Side-chain changes in a nanobody against a bacterial acylphosphatase

The target, a bacterial acylphosphatase: MRRRARISFSSTAARIWPVIRRRVVVQGQVQGVFFRDSVRRMAQQRGVKGWVANRPDAAVEAVFEGEPEAVERLVDFCREGPRGARVDSVDVTDEEPENLTGFDVR

The starting nanobody: QVQLVETGGGLVQPGGSLRLSCTASGFAFSDSFMNWVRQAPGKGLEWLSGIDGRDGYKYYADSVKGRFTISRDNAKNTLYLQMNSLQPDDTAVYFCAKMGFYDLNSSGHKRPDIWGQGTQVTVSS

Modelled complex:
């Protein structure tokens, strides 16, 4: 006989999961390969807020803010890069959320 | 078959410690952000802690920071919560959980959150 779970989702609970923020700096042949557009599309599809930018030192830098699973998928994408990119290294840093509202390409 | 099973709950005196375990099966545990959540009697769900799958970075709610430590052993598909300095307010059913995701490549289906059955922790003299 299966015992009934005691889990109760309160109708007044607004959110169970935390919002996290991660900064990613990607080194390699990563500019000029649609990296920023690919990141923007995936972030929008998953409700992740933040931005992505080409840096003067040829890196791609991004900030992701949202639910942990969605942010993790974006970080994983940055480790692989889009077709045509060569990702040599990825630096990932956890940061305090800023309550961002959209996703920008900078 | 996707499954999360918590163990390690019980009765403990105030100031005591417990270690909870959660064994996972049926999904890519090593890739997953894993969580501990509790529900005290008559209360809603409270997220306590989470741990990233690949980077292993750990997150804590302010209410447990410094007292609880999350960890994982990917080789054993097991999530842990070390709970120290327990007080009566920590009495709850403790769940391990994985949040669902929205797969936009499928016909609008959101993968459901995955929950264990929970393990009771009672802190009482």
């Amino acid at each position: 006989m299966r015992r009934r779970a005691r889990i109760s989702f309160s109708s007044t609970a607004a959110r169970i999961w935390p919002v996290i923020r991660r900064r990613v700096v990607v080194q390699g042949q990563v500019q000029g390969v649609f990296f920023r557009d690919s990141v923007r599309r995936m972030a929008q599809q998953r409700g992740v807020k933040g931005w992505v930018a080409n840096r003067p030192d040829a890196a791609v830098e991004a900030v992701f803010e949202g639910e942990p699973e969605a942010v993790e998928r974006l970080v994983d994408f940055c480790r692989e890069g889009p077709r045509g990119a060569r990702v040599d290294s990825v630096d990932v840093t956890d940061e305090e959320p800023e309550n961002l509202t959209g996703f920008d390409v900078r | 078959q996707v499954q999360l099973v918590e163990t390690g709950g019980g009765l403990v005196q105030p100031g005591g410690s417990l270690r909870l375990s959660c064994t996972a099966s049926g999904f890519a545990f090593s890739d997953s952000f894993m969580n501990w959540v509790r529900q005290a009697p008559g209360k809603g769900l409270e997220w306590l802690s989470g741990i990233d799958g690949r980077d292993g970075y750990k997150y804590y709610a302010d209410s447990v920071k410094g007292r609880f430590t999350i960890s994982r052993d990917n080789a054993k598909n097991t999530l842990y919560l070390q709970m120290n300095s327990l007080q009566p307010d920590d009495t709850a059913v403790y769940f391990c959980a994985k949040m669902g995701f929205y797969d936009l490549n499928s016909s609008g289906h959101k993968r459901p959150d995955i929950w264990g059955q929970g393990t009771q922790v009672t802190v009482s003299s």

The site includes a helical face of the target bearing Gln45, Arg46, Glu69, Glu72, Arg73, Asp76 and Arg79, strands bearing Ile20, Arg22 and Val92 through Asp94, and a loop around Trp17. Numbering runs sequentially along each chain, without an antibody scheme. Mutated residues always belong to the binder, and the partners they touch to the target. All structures and binding effects here are computed predictions, so experiments might show something different.

Step 1. The binder receives phenylalanine in place of Asn35, which rests against target Trp17, and proline in place of Leu104, which rests against Gln45. If these mutations go ahead, the starting design is predicted to remain by far the better binder. The variant has no reliable pose. Crowding near Trp17 or a constrained CDR3 backbone could be responsible.

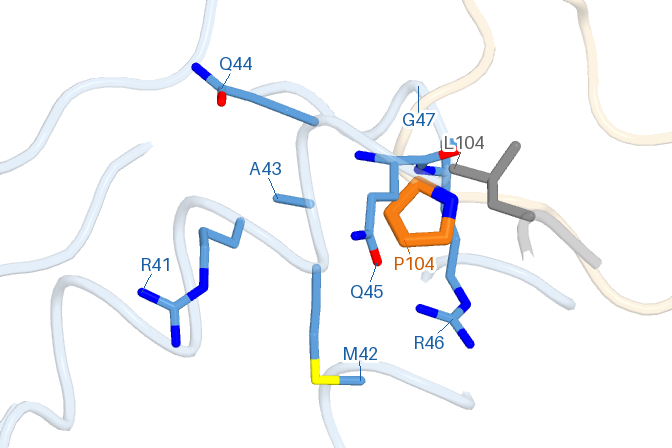
Proline in place of Leu104, overlaid on the earlier pose, with the old side chain gray, the new one orange and target residues Arg41 through Gly47 blue. In every panel, a dashed line is a polar contact in that particular model; the text follows the consensus of the predictions, so the two can differ.

Step 2. Serine goes in place of Asp52 in CDR2, whose carboxylate forms a salt bridge with target Arg22 and lies against Glu72. According to the structural model, this greatly increases binding, and the mutation is kept. Ser52 only grazes both residues, so relief of repulsion from Glu72 probably outweighs the lost salt bridge.

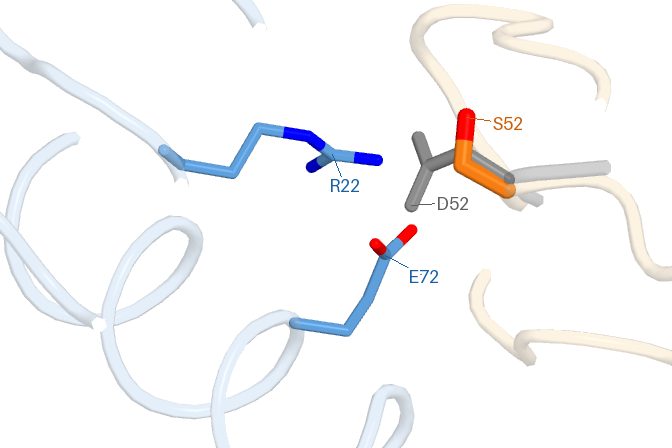
Serine in place of Asp52, beside target Arg22 and Glu72.

Step 3. Lysine goes in place of Asp31 in CDR1, and glycine in place of Met99 in CDR3. Asp31 makes a backbone hydrogen bond to target Arg73 and sits near Asp76, while Met99 contacts Trp17 and Glu67 through Glu69. For this variant, predicted affinity improves greatly, and both mutations carry forward. Lys31 retains the backbone bond, and Gly99 hardly reaches the target. Removing repulsion from Asp76, relieving crowding by methionine, or both may explain the gain.

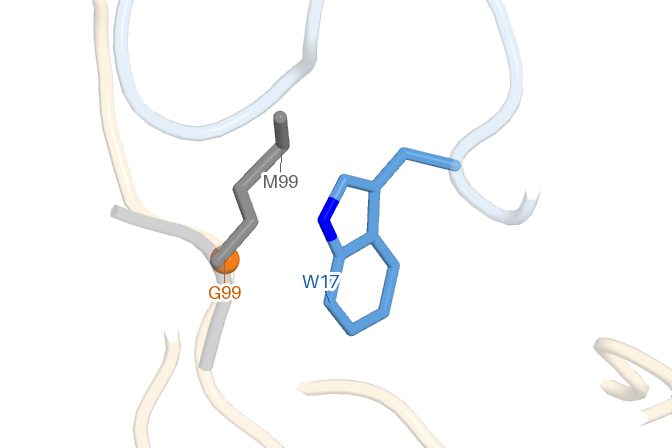
Glycine in place of Met99 near target Trp17, with the old binder overlaid on the new pose.

Step 4. The binder takes histidine in place of Ser32, which grazes target Glu69 and Glu72, and phenylalanine in place of Tyr57, which lies along Val92 through Asp94 and hydrogen bonds to that strand's backbone. Benchmarked against the best design so far, the variant ranks higher for predicted binding and replaces it. His32 presses against Glu69 and hydrogen bonds to it. Phe57 gives up the hydrogen bonds but stays on the strand and adds Arg22. Either new contact may help, apparently enough to offset losses elsewhere, including salt bridges from binder Asp55 to Arg22 and binder Lys98 to Glu69.

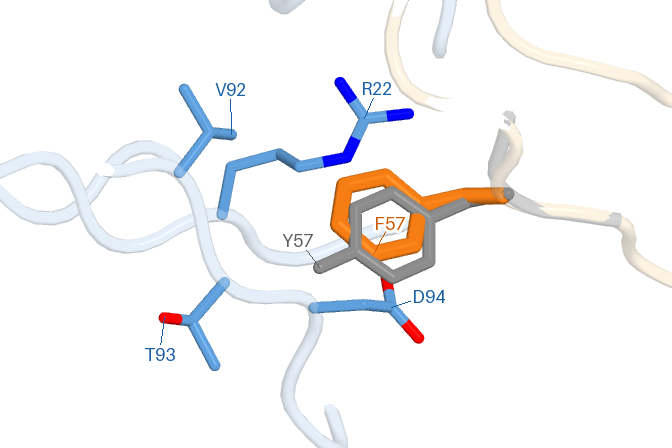
Phenylalanine in place of Tyr57, with target Arg22, Val92, Thr93 and Asp94.

Step 5. Isoleucine goes in place of Phe33, which sits on target Pro68 with a backbone hydrogen bond to Glu69. Threonine goes in place of Asp55, which pairs with Arg79, touches Val92 and lies near Glu72. Following these mutations, the modelled complex is far less stable, and neither is kept. No dependable pose emerges, but losing the aromatic ring or the salt bridge is a plausible cause.

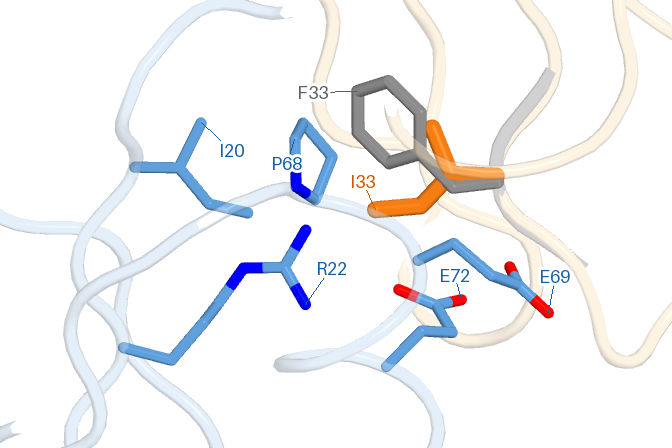
Isoleucine in place of Phe33, overlaid on the earlier pose near target Pro68, Glu69 and Glu72.

Step 6. CDR3 receives lysine in place of Tyr102, which makes a backbone hydrogen bond to target Arg46, and glycine in place of Asp113, which leans on Trp17. Basically, the pair pushes predicted binding downward and is dropped. Lys102 only brushes Gln45 and Arg46, and Gly113 has no lasting contact. Reduced support for Trp17 may matter, though this step cannot separate the mutations.

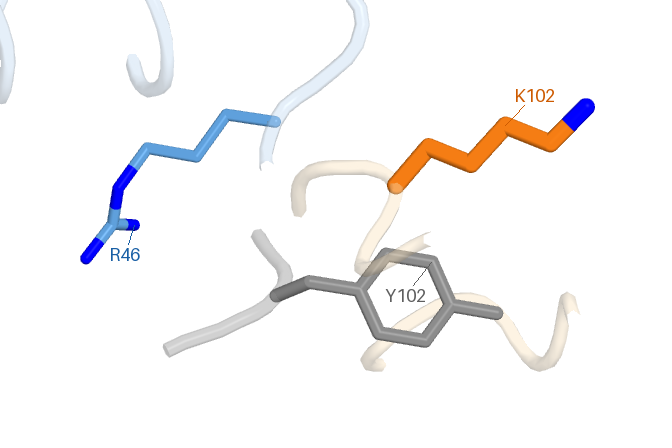
Lysine in place of Tyr102 near target Arg46, with the old binder overlaid on the new pose.

Step 7. Tyrosine goes in place of both Phe101, which contacts target Arg46, Glu69 and Arg73, and Asp113, beside Trp17. If both go ahead, the best design so far is expected to remain the better binder. Tyr101 adds Ala70 and Tyr113 adds Phe9, but binder Ala97 loses Trp17. A bulky ring may disturb the fit around that tryptophan.

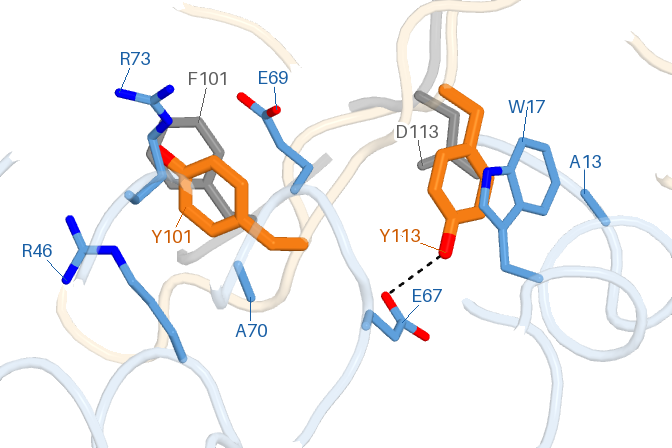
Tyrosines in place of Phe101 and Asp113, with target Trp17, Arg46, Glu69, Ala70 and Arg73.

Step 8. Serine goes in place of Gly53 and arginine in place of Tyr102, residues that make backbone hydrogen bonds to target Glu72 and Arg46, respectively. The model leaves binding essentially unaffected, so neither is adopted. Ser53 adds a hydrogen bond to Glu72, while Arg102 loses the bond to Arg46. These effects may be small or may cancel.

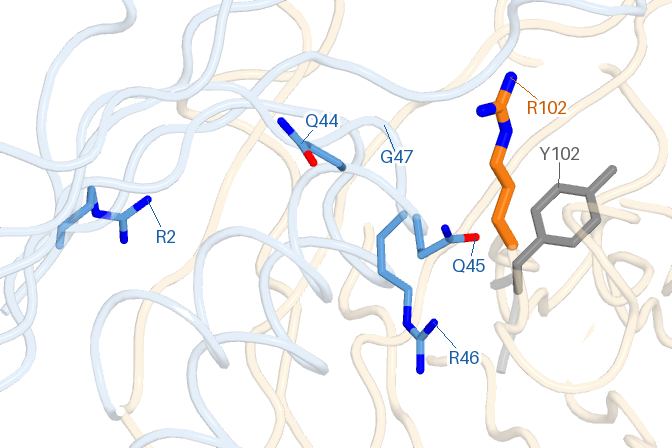
Arginine in place of Tyr102, near target Gln45, Arg46 and Gly47.

Step 9. Arginine goes in place of both Tyr102, bonded to target Arg46, and Leu104, resting on Gln45. For this variant, computed affinity holds steady, and the design stays unchanged. Both arginines merely skim Gln45 and Arg46, suggesting that the original contacts contribute little.

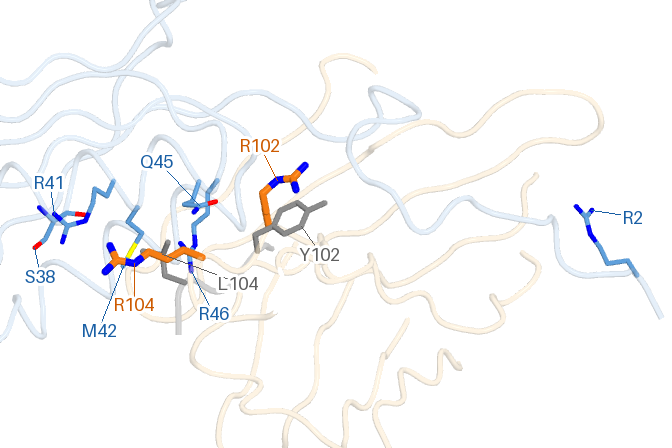
Arginines in place of Tyr102 and Leu104, near target Gln45 and Arg46.

Step 10. Histidine goes in place of Tyr59, which touches target Ile20 and Asp94 and hydrogen bonds to Arg22 and Asp94. Glutamine goes in place of Gly100, which grazes Glu69. Compared with the best design so far, the variant ranks about equally for predicted binding and is set aside. His59 keeps Ile20 and Arg22 but loses Asp94, Gln100 makes little contact, and binder Lys98 regains its salt bridge with Glu69. The Asp94 contact may be dispensable or compensated.

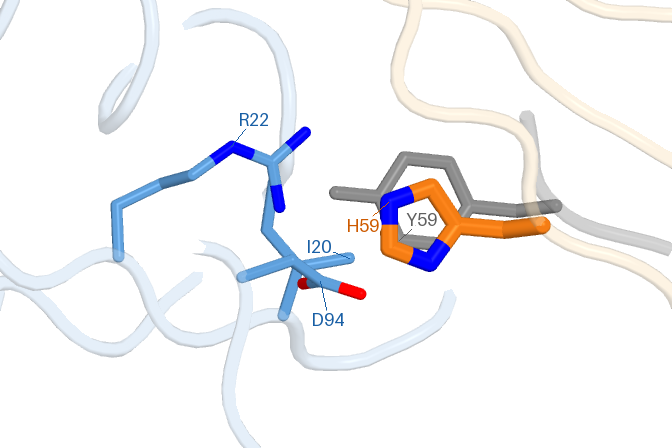
Histidine in place of Tyr59, with target Ile20, Arg22 and Asp94.

Step 11. The only mutation is methionine in place of Asp113, against target Trp17. Following it, the complex is predicted to be far less stable, so aspartate stays. Met113 touches Phe9 and Trp17, but the pose shifts, and binder Asn35, Ala97 and Trp115 all lose Trp17. The short aspartate probably lets these neighbours gather around the tryptophan in a way the longer side chain does not.

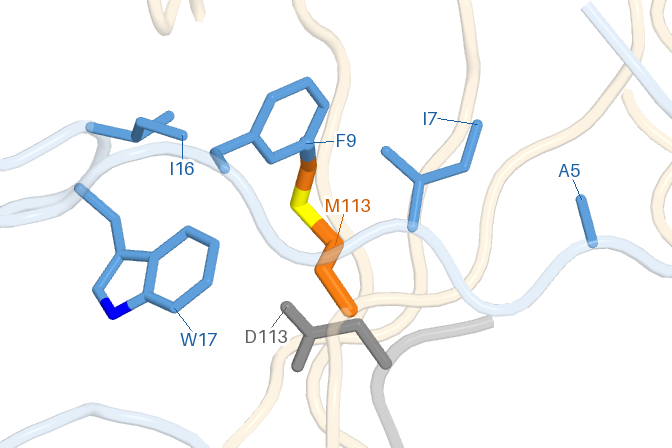
Methionine in place of Asp113, with target Phe9, Ile16 and Trp17.

Step 12. Tyrosine in place of Phe101, against target Arg46, Glu69 and Arg73, is now tried alone. Basically, predicted binding moves neither way, and phenylalanine stays. The new ring keeps both arginines and trades Glu69 for Ala70. This tolerance points to Tyr113 as the likely cause of the decline in step 7.

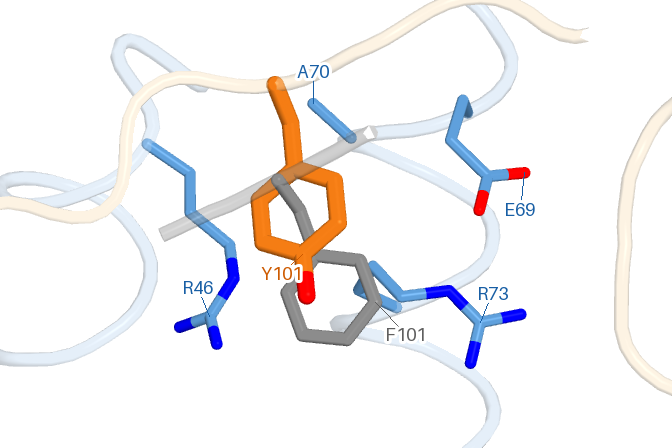
Tyrosine in place of Phe101, with target Arg46, Glu69, Ala70 and Arg73.

Step 13. CDR2 takes proline in place of Ser52, which grazes target Arg22 and Glu72, and glutamate in place of Asp55, the partner of Arg79. If these go ahead, the best design so far is expected to remain much the stronger binder. The variant cannot be placed reliably. Proline may distort the loop, or the longer acid may fit poorly.

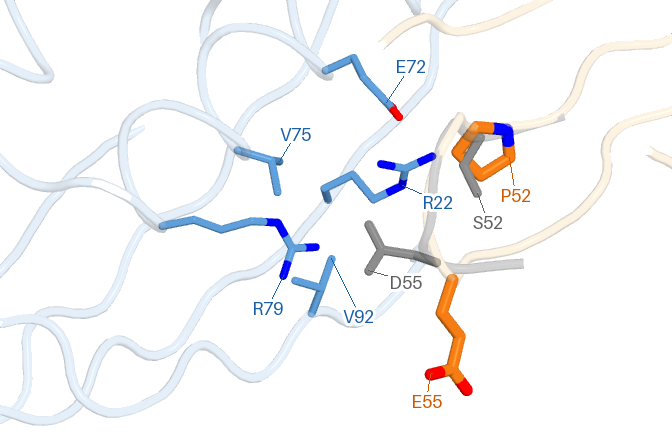
Proline in place of Ser52 and glutamate in place of Asp55, overlaid on the earlier pose near target Arg22, Glu72 and Arg79.

Step 14. Arginine goes in place of Tyr102, bonded to target Arg46, now with tyrosine in place of Leu104, on Gln45. According to the model, binding is about the same, and neither carries forward. Tyr104 keeps the Gln45 contact while Arg102 only brushes the surface, again suggesting permissive positions.

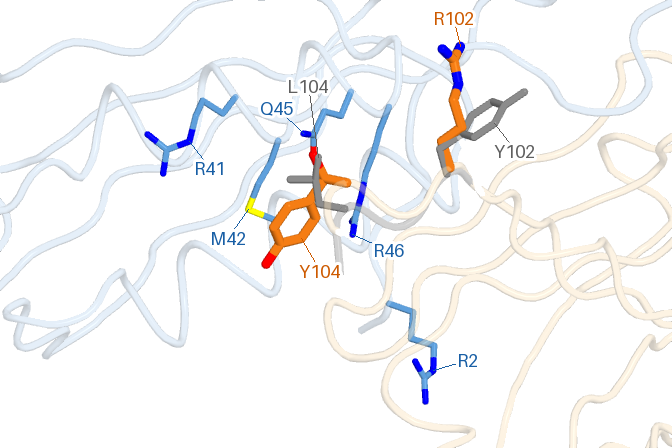
Arginine in place of Tyr102 and tyrosine in place of Leu104, near target Gln45 and Arg46.

Step 15. Asparagine goes in place of both Gly53, bonded to target Glu72, and Phe101, against Arg46, Glu69 and Arg73. For this variant, predicted affinity declines, and the pair is dropped. The pose shifts, and Asn53 adds hydrogen bonds to Glu72 and Asp76, while Asn101 scarcely meets the target. Lost nonpolar packing may outweigh the new bonds, although Asn53 could also contribute to the shift.

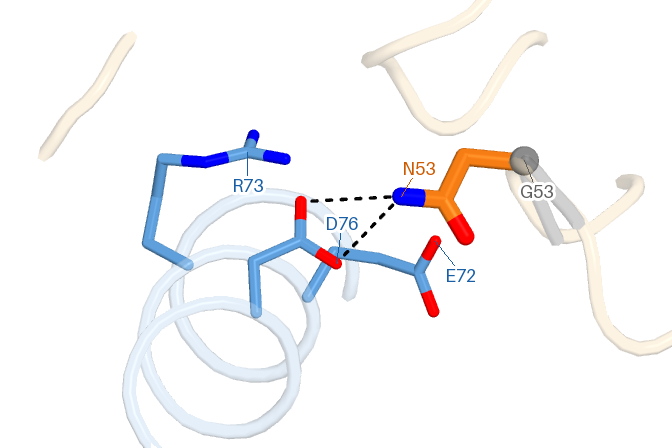
Asparagine in place of Gly53, with target Glu72, Arg73 and Asp76.

Step 16. Leucine goes in place of Phe101, on the same target patch of Arg46, Glu69 and Arg73. Benchmarked against the best design so far, it ranks about equally for predicted binding and is not adopted. Leu101 keeps those contacts and adds Ala70, while binder Asp103 gains a hydrogen bond to Gln45. Nonpolar bulk seems sufficient here, even without a ring.

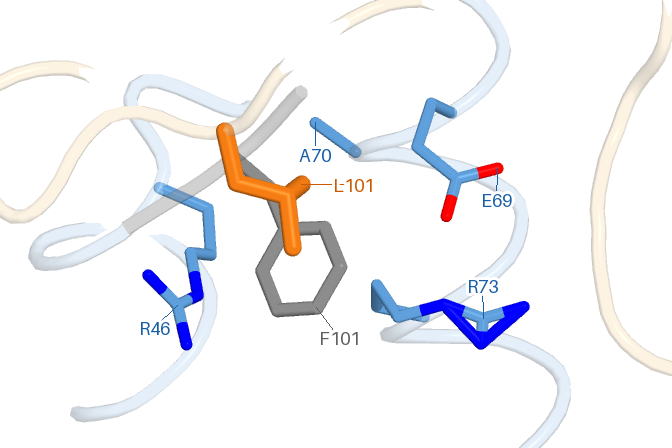
Leucine in place of Phe101, with target Arg46, Glu69, Ala70 and Arg73.

The best design overall comes from step 4 and carries Lys31, His32, Ser52, Phe57 and Gly99. Its interface is modelled with confidence, and it is predicted to bind far better than the start.

Its sequence: QVQLVETGGGLVQPGGSLRLSCTASGFAFSKHFMNWVRQAPGKGLEWLSGISGRDGFKYYADSVKGRFTISRDNAKNTLYLQMNSLQPDDTAVYFCAKGGFYDLNSSGHKRPDIWGQGTQVTVSS

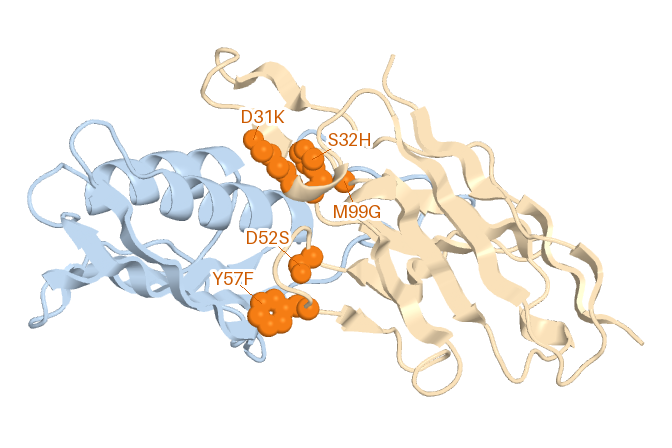
The final complex, with the target pale blue, the binder pale orange and side chains that differ from the start as orange spheres.

The predictions favor a binder that surrounds target Trp17 with Asn35, Trp47, Ala97, Asp113 and Trp115. Against the target's helices, they favor His32 bonding to Glu69, Phe33 on Pro68, Asp55 paired with Arg79, and a sizeable, largely nonpolar side chain at 101. Rings at binder positions 57 and 59 cover the strands. Position 52 prefers small, neutral serine to an acid beside target Glu72, and Lys31 and Gly99 are favored as a pair, while 102 and 104 accept several side chains. The changes to avoid are replacing Asp113, even with a residue that reaches more of the target, and the paired mutations that leave no reliable pose: Phe35 with Pro104, Ile33 with Thr55, and Pro52 with Glu55. Asparagines at both 53 and 101 are also disfavored, despite the added hydrogen bonds.